# Mutating an antibody Fv against Elastase-1

A tryptophan, set in a helix among charged and polar neighbours, was the most distinctive residue of this site on Elastase-1. The structures were models, and every effect on binding was calculated rather than measured.

Target sequence: MAESRIVNEPRSKNPLVKAIRELLEHRALWLYLLTDEAAKAGADPAAFAPAAVKRCGLFQGAELVAKGGGTNSLKSLKKGLFGKPAQMVFEMDVKDVQDDRFELEFHYCPLVKAWQKQGCTDEEISNLCDWAMCGDRGIGEAYGCDLDLPKTIARGDDVCHLIYHR

Starting Fv: VH: QVQLKQSGPGLVAPSQSLSITCTVSGFSHNNYGVSWVRQPPGKGLEWLGVIYSRGDTNYNSALKSRLTISKDNSKSQVFLKMNSLQSEDTARYYCASDSFLRDTMQYWGQGTSVTVSA VL: DVLMTQSPLSLPVSLGDQASISCRSSQSLETEYGYYYLEWYLQKPGQSPKLLIYKASELYSGVPNRFSGSGSGTDFTLKISRVEAEDLGVYYCFQRNYDPYTFGGGTKLEIK

In silico complex, binder last:
Amino acid sequence: MAESRIVNEPRSKNPLVKAIRELLEHRALWLYLLTDEAAKAGADPAAFAPAAVKRCGLFQGAELVAKGGGTNSLKSLKKGLFGKPAQMVFEMDVKDVQDDRFELEFHYCPLVKAWQKQGCTDEEISNLCDWAMCGDRGIGEAYGCDLDLPKTIARGDDVCHLIYHR
Amino acid sequence: QVQLKQSGPGLVAPSQSLSITCTVSGFSHNNYGVSWVRQPPGKGLEWLGVIYSRGDTNYNSALKSRLTISKDNSKSQVFLKMNSLQSEDTARYYCASDSFLRDTMQYWGQGTSVTVSA
Amino acid sequence: DVLMTQSPLSLPVSLGDQASISCRSSQSLETEYGYYYLEWYLQKPGQSPKLLIYKASELYSGVPNRFSGSGSGTDFTLKISRVEAEDLGVYYCFQRNYDPYTFGGGTKLEIK
Repeated sequence: MAESRIVNEPRSKNPLVKAIRELLEHRALWLYLLTDEAAKAGADPAAFAPAAVKRCGLFQGAELVAKGGGTNSLKSLKKGLFGKPAQMVFEMDVKDVQDDRFELEFHYCPLVKAWQKQGCTDEEISNLCDWAMCGDRGIGEAYGCDLDLPKTIARGDDVCHLIYHR
Repeated sequence: QVQLKQSGPGLVAPSQSLSITCTVSGFSHNNYGVSWVRQPPGKGLEWLGVIYSRGDTNYNSALKSRLTISKDNSKSQVFLKMNSLQSEDTARYYCASDSFLRDTMQYWGQGTSVTVSA
Repeated sequence: DVLMTQSPLSLPVSLGDQASISCRSSQSLETEYGYYYLEWYLQKPGQSPKLLIYKASELYSGVPNRFSGSGSGTDFTLKISRVEAEDLGVYYCFQRNYDPYTFGGGTKLEIK
């Protein structure tokens, strides 16, 4: 068995959760394949992928803010993006939810699973995760918040630890 | 063009330390890893270790106690330090970079010839 | 450590011949999803090594398609369908499945 520091196994076998995870895996696959094909064509994916993914997050965040009535409250972010379906998919543990602070942990990541299925190495998965998290940083920016990531599954930690704050 | 340019000493006394600098150019950012490989005269390649893009390291287990790989992203430089050199450490030392998305040794420095005289 | 054993040690050929180089690992290199982190490098006389193949069978960008890699488990093969003068040198297999990463001993491809 190849040596990998990444442990990323789902506990839930719920069919609806599995179906949603497959959609997220498809999105993660696009990120990987587009960046890999760009590299094959002689481009440097790190020069554009963070910016592209952040723009997506800014767009998503603006839509979430609008749907929440224009509020900057992170309670609204939790309701709009991190509700029960997302909690089941990523196996989340919500730690704290305030107007200006939102802290949670992910115990499973379908994006990392998709990259594992593609034979990406730990280094490649770590880079892809950094680029994908630029989307979450863009969403945070739409709410006027920073996102701290002290732990990630992609770096071999036991969880992804996310802290939105202002 | 991506280039790895190496600098360091050619002749080292026994029990002394080796320091080699690998200067990386041609990438527009610091999102790359660097591996170190050596080749004794007339012999094959031996992997020494790697520093990943995030700064994590992995070392050849037989040499781990004597090796340090580090980097300075502001200067685009990666450093190999090996302590307590002996004659069997005589070799050509290479740095090599991983591809940005492909974790391989695509780009290689010119090599640094190191002789440890007995 | 995973031992990588190459054969033959020396492979004399005529230009235009097929060439086949074997690499055997002391442990299976199979990953959970069926990939093999096995690479092939060519070192021409007086030069640094050059990547040819990664993940056992993936041709690196710019490498001629007369090169191919195959294999599974512990047994891997590099083939050259029609040897050209620029293909001469020493070929190394390399595994990055298990720490520490290890090279094979090399196979010298040379003219008869």

Antibody residues carry H: (heavy) or L: (light) and are numbered sequentially along each chain; unprefixed residues are the target's. At the start, CDR-H3 lay against Trp131, CDR-H2 met Glu123, and the light chain covered Lys113 to Thr121 and the target's N-terminus. A script chose the mutations, and each variant was compared with the incumbent, the best design so far.

## Round 1

Changing H:leucine 101 to arginine, in CDR-H3, was predicted to impair binding severely. The leucine had packed against Tyr32, Asp36, Leu128 and Trp131, whereas the variant could not be placed reliably. This largely hydrophobic patch probably tolerated a charge poorly.

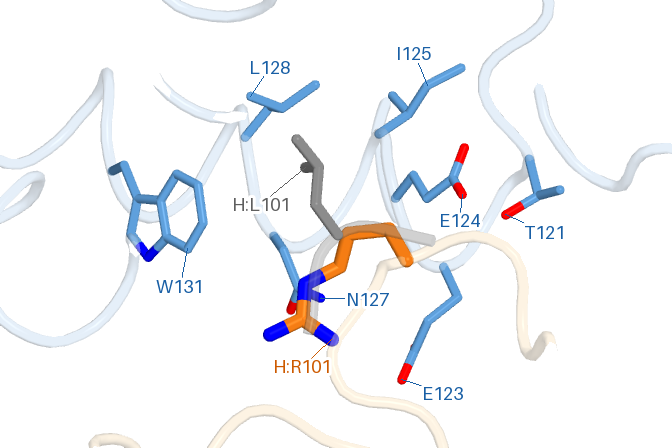
H:leucine 101 to arginine overlaid on the earlier pose near Leu128 and Trp131, with the old side chain gray, the new one orange and target residues blue. Only one of the repeated predictions is pictured each time, with dashes for its possible hydrogen bonds; only those that persist from model to model count as bonds in the text.

## Round 2

With H:serine 53 to threonine, in CDR-H2, predicted affinity rose. Threonine kept both hydrogen bonds to Glu123, gave up one to Asn127 and added packing on Glu123, plausibly through its extra methyl group. Contacts also shifted elsewhere, so the cause was uncertain. This variant became the incumbent.

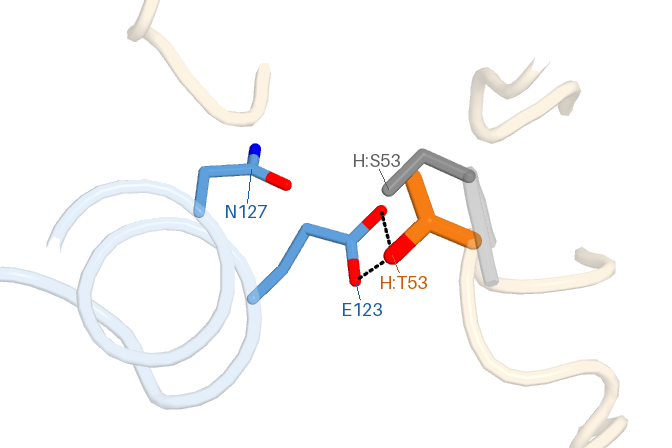
H:serine 53 to threonine beside Glu123 and Asn127.

## Round 3

H:phenylalanine 100 to tyrosine, H:leucine 101 to glutamate and L:lysine 55 to arginine were together predicted to be very harmful. No dependable pose remained. H:Phe100 had rested on Ala43, Asp44 and Pro45, and L:Lys55 had bonded to the Gly119 backbone. Another charge in the hydrophobic patch made H:Glu101 a suspect, though it was not isolated.

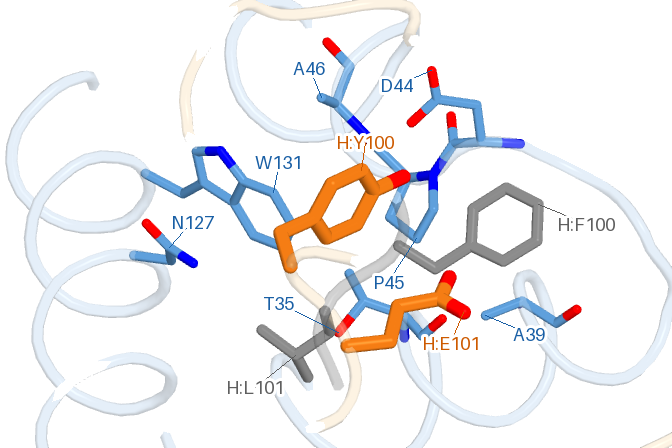
H:phenylalanine 100 to tyrosine and H:leucine 101 to glutamate overlaid on the earlier pose near Asp44, Pro45 and Trp131.

## Round 4

Predicted affinity fell steeply with H:serine 99 to glycine. The serine had no persistent target contact, so contacts did not explain why the pose became uncertain. Glycine may have made CDR-H3 too flexible.

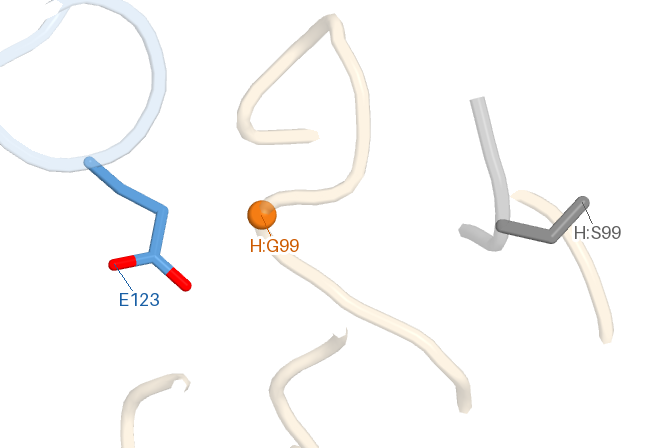
H:serine 99 to glycine overlaid on the earlier pose near Glu123.

## Round 5

The pair H:arginine 102 to glutamate and L:tyrosine 33 to arginine was predicted to bind far worse. H:Arg102 had formed a salt bridge with Asp36, and L:Tyr33 had packed on Gln116 and Lys117. The variant lacked a credible pose. Either mutation could have introduced repulsion, with glutamate facing Asp36 or arginine facing Lys117.

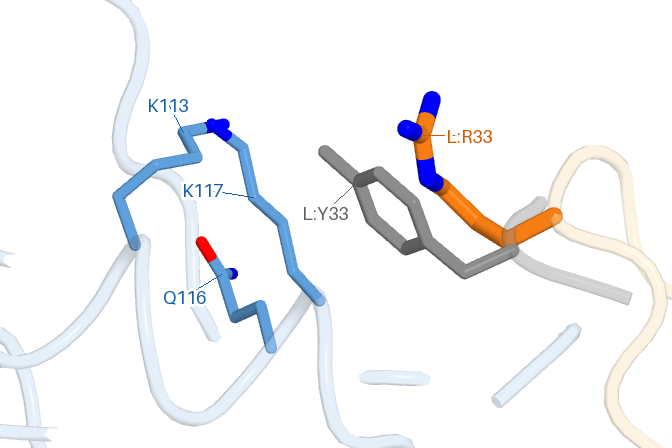
L:tyrosine 33 to arginine overlaid on the earlier pose near Lys113, Gln116 and Lys117.

## Round 6

Mutating L:aspartate 99 to tyrosine, in CDR-L3, lowered predicted affinity. The aspartate had sat near the like-charged Glu3 but also hydrogen-bonded to it through its backbone. Tyrosine made no lasting contact, and several heavy-chain contacts with Glu123 disappeared. These losses apparently outweighed any relief of repulsion.

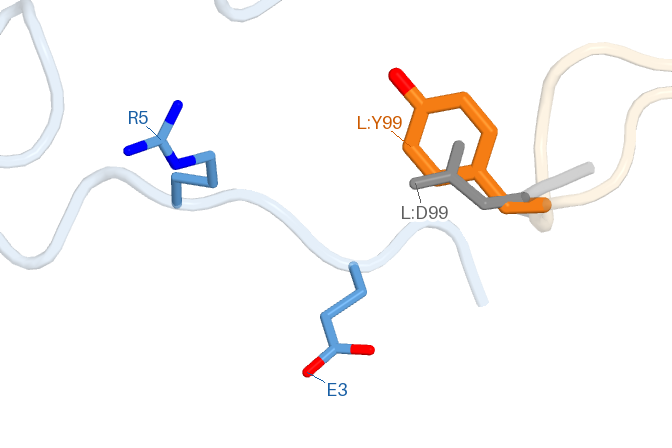
L:aspartate 99 to tyrosine near Glu3 and Arg5.

## Round 7

H:asparagine 58 to tyrosine with H:phenylalanine 100 to proline was predicted to improve binding. In CDR-H2, H:Tyr58 packed on and hydrogen-bonded to Arg5, which the shorter asparagine had not engaged. Position 100 left Ala43 to Pro45, and the proline packed on Asn127 and Trp131, with a backbone hydrogen bond to Asn127. Added reach or a stiffer loop could have helped. Both mutations were carried forward.

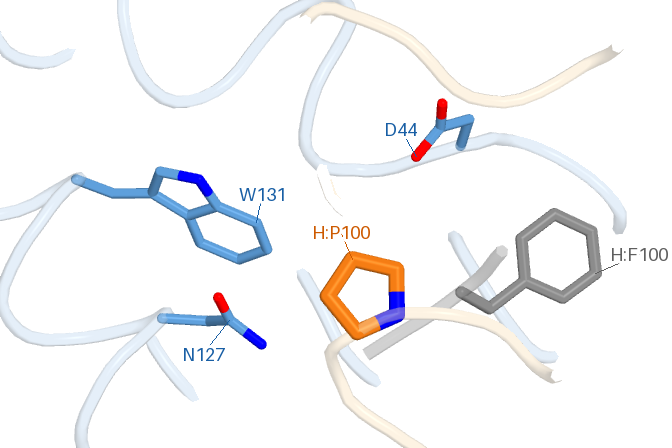
H:phenylalanine 100 to proline near Asp44, Asn127 and Trp131, with the old binder overlaid on the new pose.

## Round 8

After L:lysine 55 to tryptophan, in CDR-L2, predicted affinity was much lower. Lysine had donated a hydrogen bond to the Gly119 backbone, and the variant found no convincing placement. A bulky, rigid ring probably could not replace a flexible amine against this loop.

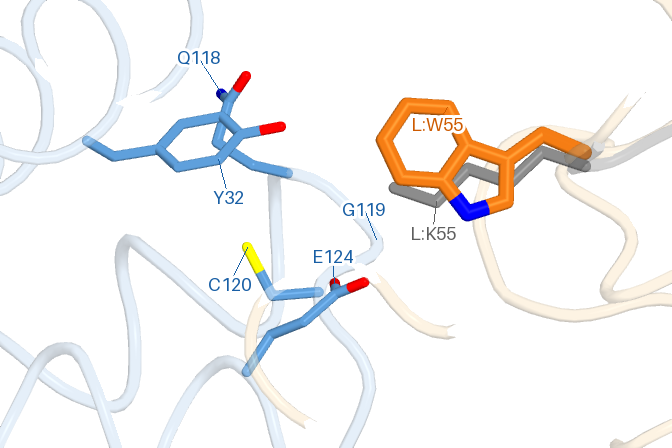
L:lysine 55 to tryptophan overlaid on the earlier pose near Gly119 and Glu124.

## Round 9

H:leucine 101 to arginine, repeated on the newer incumbent, was again predicted to be very harmful. Leucine's packing on Thr35, Asp36, Leu128 and Trp131 gave way to an unreliable pose. Having proline next door had not made the charge acceptable.

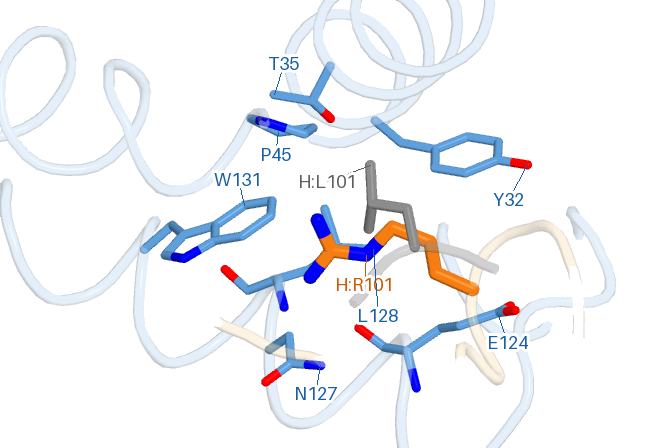
H:leucine 101 to arginine overlaid on the earlier pose near Thr35, Leu128 and Trp131.

## Round 10

Combining H:leucine 101 to tryptophan, L:tyrosine 33 to histidine and L:asparagine 97 to threonine sharply reduced predicted affinity. H:Trp101 touched more of the target, adding Tyr32, Ala39 and Pro45, but H:Pro100 lost its packing on Asn127 and Trp131, perhaps through crowding. L:His33 kept Gln116 but lost Lys113 and Lys117, and L:Thr97 lost the backbone hydrogen bond to Glu3.

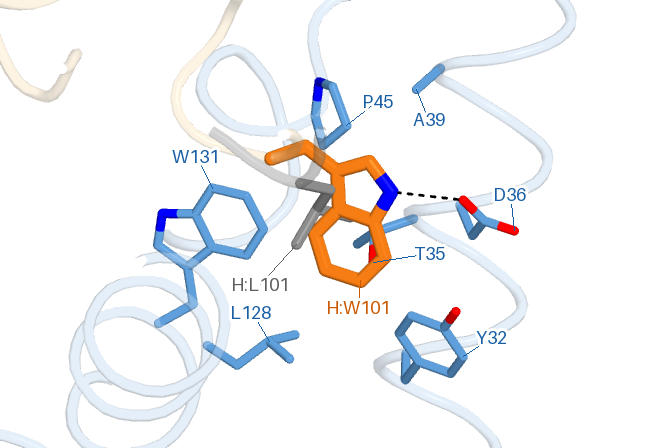
H:leucine 101 to tryptophan among Tyr32, Ala39, Pro45, Leu128 and Trp131.

## Round 11

Alone, L:asparagine 97 to threonine was predicted to be harmless, though no help. This CDR-L3 position traded its backbone bond with Glu3 for packing on Ala2, and the incumbent stayed. The previous round's loss therefore probably involved the other mutations.

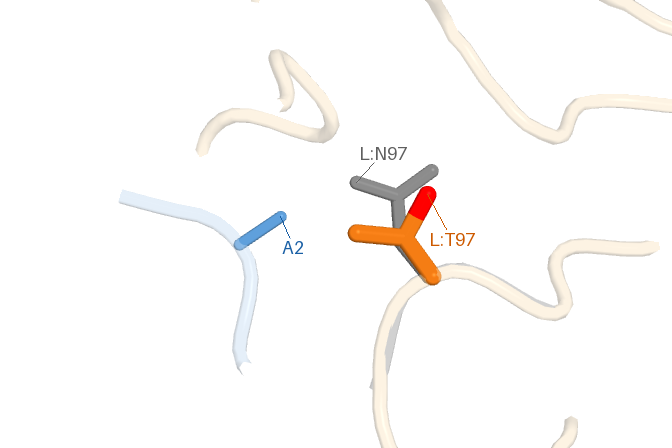
L:asparagine 97 to threonine beside Ala2.

## Round 12

Predicted affinity fell with H:arginine 54 to serine plus L:alanine 56 to leucine. The arginine had bonded to Ser126 and packed on Arg155 despite their shared charge; serine reached neither. L:Leu56, like the alanine, made no stable contact. Losing arginine's reach was the likelier cause, though it was not tested separately.

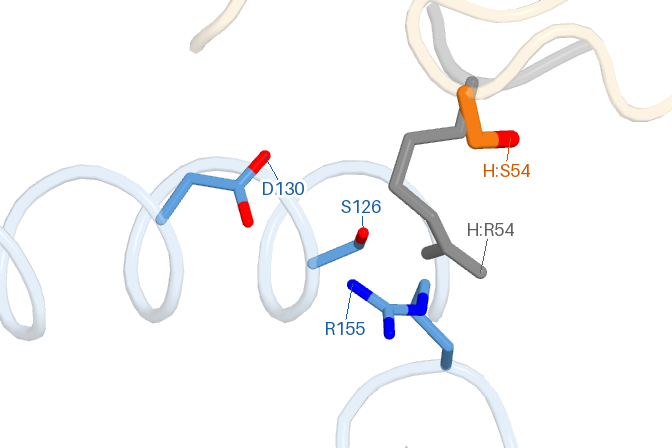
H:arginine 54 to serine near Ser126, Asp130 and Arg155.

## Round 13

H:valine 34 to alanine, L:asparagine 97 to threonine and L:aspartate 99 to threonine were jointly predicted to be helpful. Both light-chain positions lost backbone bonds to Glu3, but L:Thr97 and L:Thr31 now packed on it and L:Glu32 gained a backbone bond to it. L:Thr99 only grazed Met1, and position 34 of CDR-H1 stayed out of contact. Removing a negative charge without tyrosine's bulk may have helped, but no single mutation could be credited. All three entered the incumbent.

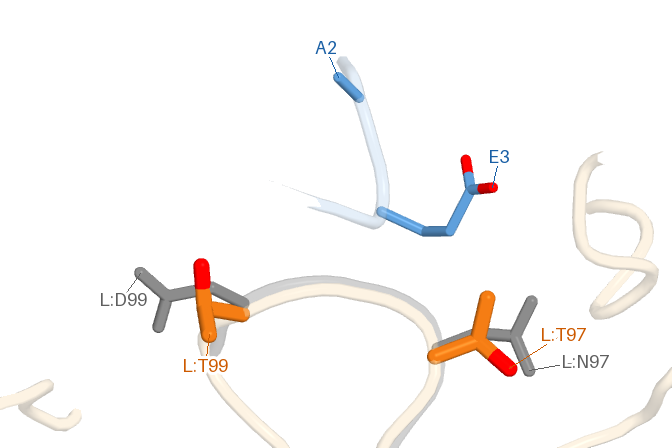
L:asparagine 97 to threonine and L:aspartate 99 to threonine near Ala2 and Glu3.

## Round 14

The variant with L:tyrosine 98 to aspartate was predicted to bind worse. The ring had covered Met1, Ala2 and Glu3, whereas aspartate only brushed the last two, and the CDR-L1 contacts with Glu3 vanished. A small acid seemed a poor partner for this acidic terminus.

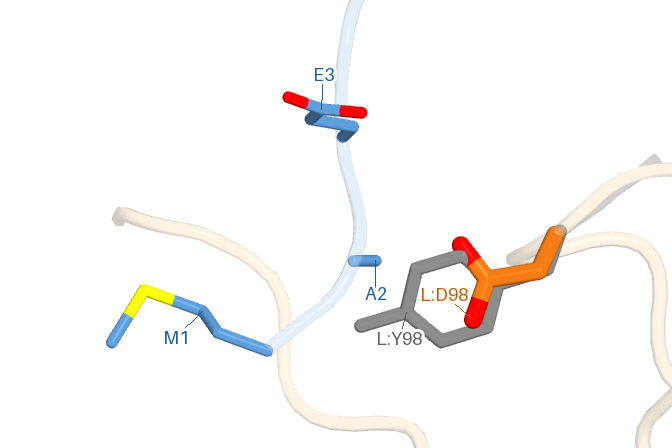
L:tyrosine 98 to aspartate near Met1, Ala2 and Glu3.

## Round 15

H:aspartate 103 to leucine caused a large drop in predicted affinity. This CDR-H3 aspartate had hydrogen-bonded to Thr121 and, through a backbone bond, to Glu124. Leucine's side chain cannot hydrogen-bond, which may explain why no trustworthy pose emerged.

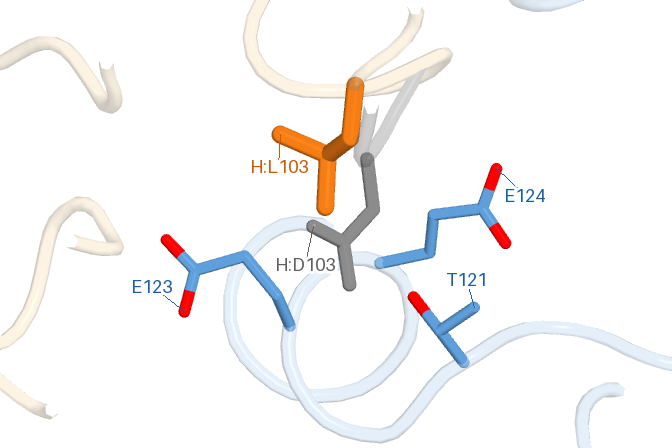
H:aspartate 103 to leucine overlaid on the earlier pose near Thr121, Glu123 and Glu124.

## Round 16

Together, H:phenylalanine 27 to threonine and L:tyrosine 33 to alanine were predicted to impair binding greatly. The pose became uncertain. L:Tyr33 had bonded to Lys113 and Gln116 and packed on Gln116 and Lys117, contacts probably beyond alanine's reach. H:Phe27 had scarcely met Asp44 but may have supported CDR-H1, so the cause remained open.

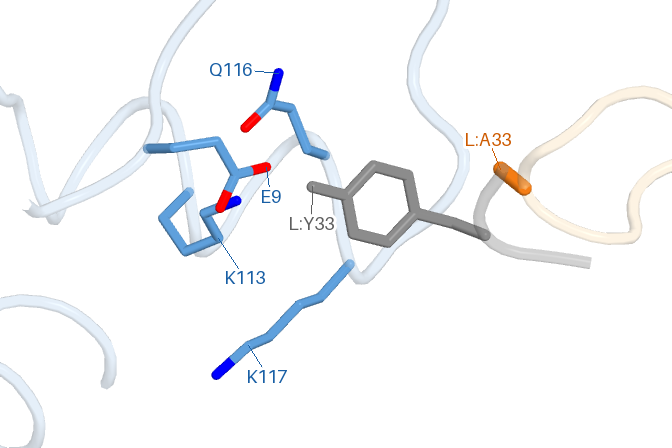
L:tyrosine 33 to alanine overlaid on the earlier pose near Lys113, Gln116 and Lys117.

## Round 17

For L:tyrosine 35 to glutamine, in CDR-L1, predicted affinity was far lower. Tyrosine had hydrogen-bonded to the backbones of Lys117 and Gln118 and packed on Gln118 and Gly119. Glutamine kept only the Gly119 packing, while contacts shifted elsewhere. Polarity alone apparently could not replace a hydroxyl positioned by a ring.

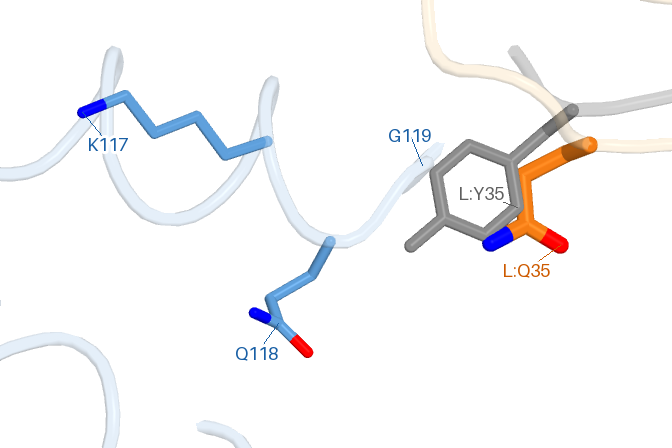
L:tyrosine 35 to glutamine near Lys117, Gln118 and Gly119.

## The best design

The round 13 design was best overall, with a confidently modelled interface and much higher predicted affinity than the start. It carried H:Ala34, H:Thr53, H:Tyr58, H:Pro100, L:Thr97 and L:Thr99.

Final Fv: VH: QVQLKQSGPGLVAPSQSLSITCTVSGFSHNNYGASWVRQPPGKGLEWLGVIYTRGDTYYNSALKSRLTISKDNSKSQVFLKMNSLQSEDTARYYCASDSPLRDTMQYWGQGTSVTVSA VL: DVLMTQSPLSLPVSLGDQASISCRSSQSLETEYGYYYLEWYLQKPGQSPKLLIYKASELYSGVPNRFSGSGSGTDFTLKISRVEAEDLGVYYCFQRTYTPYTFGGGTKLEIK

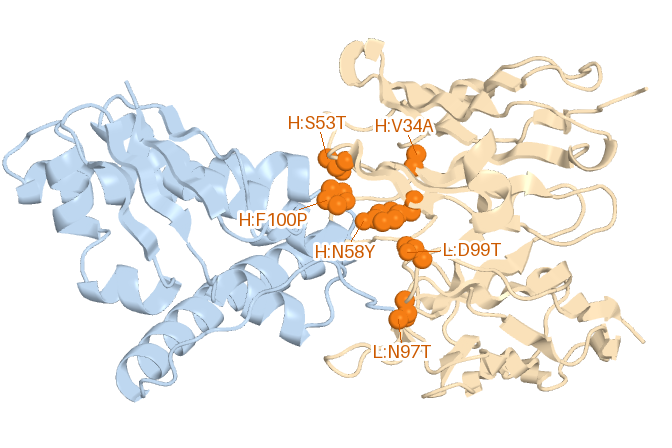
The final complex, with the target pale blue, the binder pale orange and side chains that differ from the start as orange spheres.

## What the target wanted

In CDR-H3, the predictions favored a medium-sized hydrophobic side chain, H:Leu101, on Leu128 and Trp131, and a small hydrogen-bond acceptor, H:Asp103, at Thr121. In CDR-H2, they favored threonine at H:53 against Glu123. On the light chain, they favored L:Tyr35 and the slender donor L:Lys55 against the Lys117 to Gly119 backbone, and the ring of L:Tyr98 over the N-terminus.

Support for other positions came only from combined mutations: H:Pro100 on Trp131, H:Tyr58 at Arg5, positive H:Arg102 at Asp36, long H:Arg54 near Ser126 and Asp130, aromatic L:Tyr33 along Lys113 to Lys117, and small, neutral threonines at L:97 and L:99.

The predictions argued against charge at H:101, glycine at H:99, a hydrophobic replacement at H:103, large rings at L:55 or L:99, and trading L:Tyr35 or L:Tyr98 for smaller polar side chains.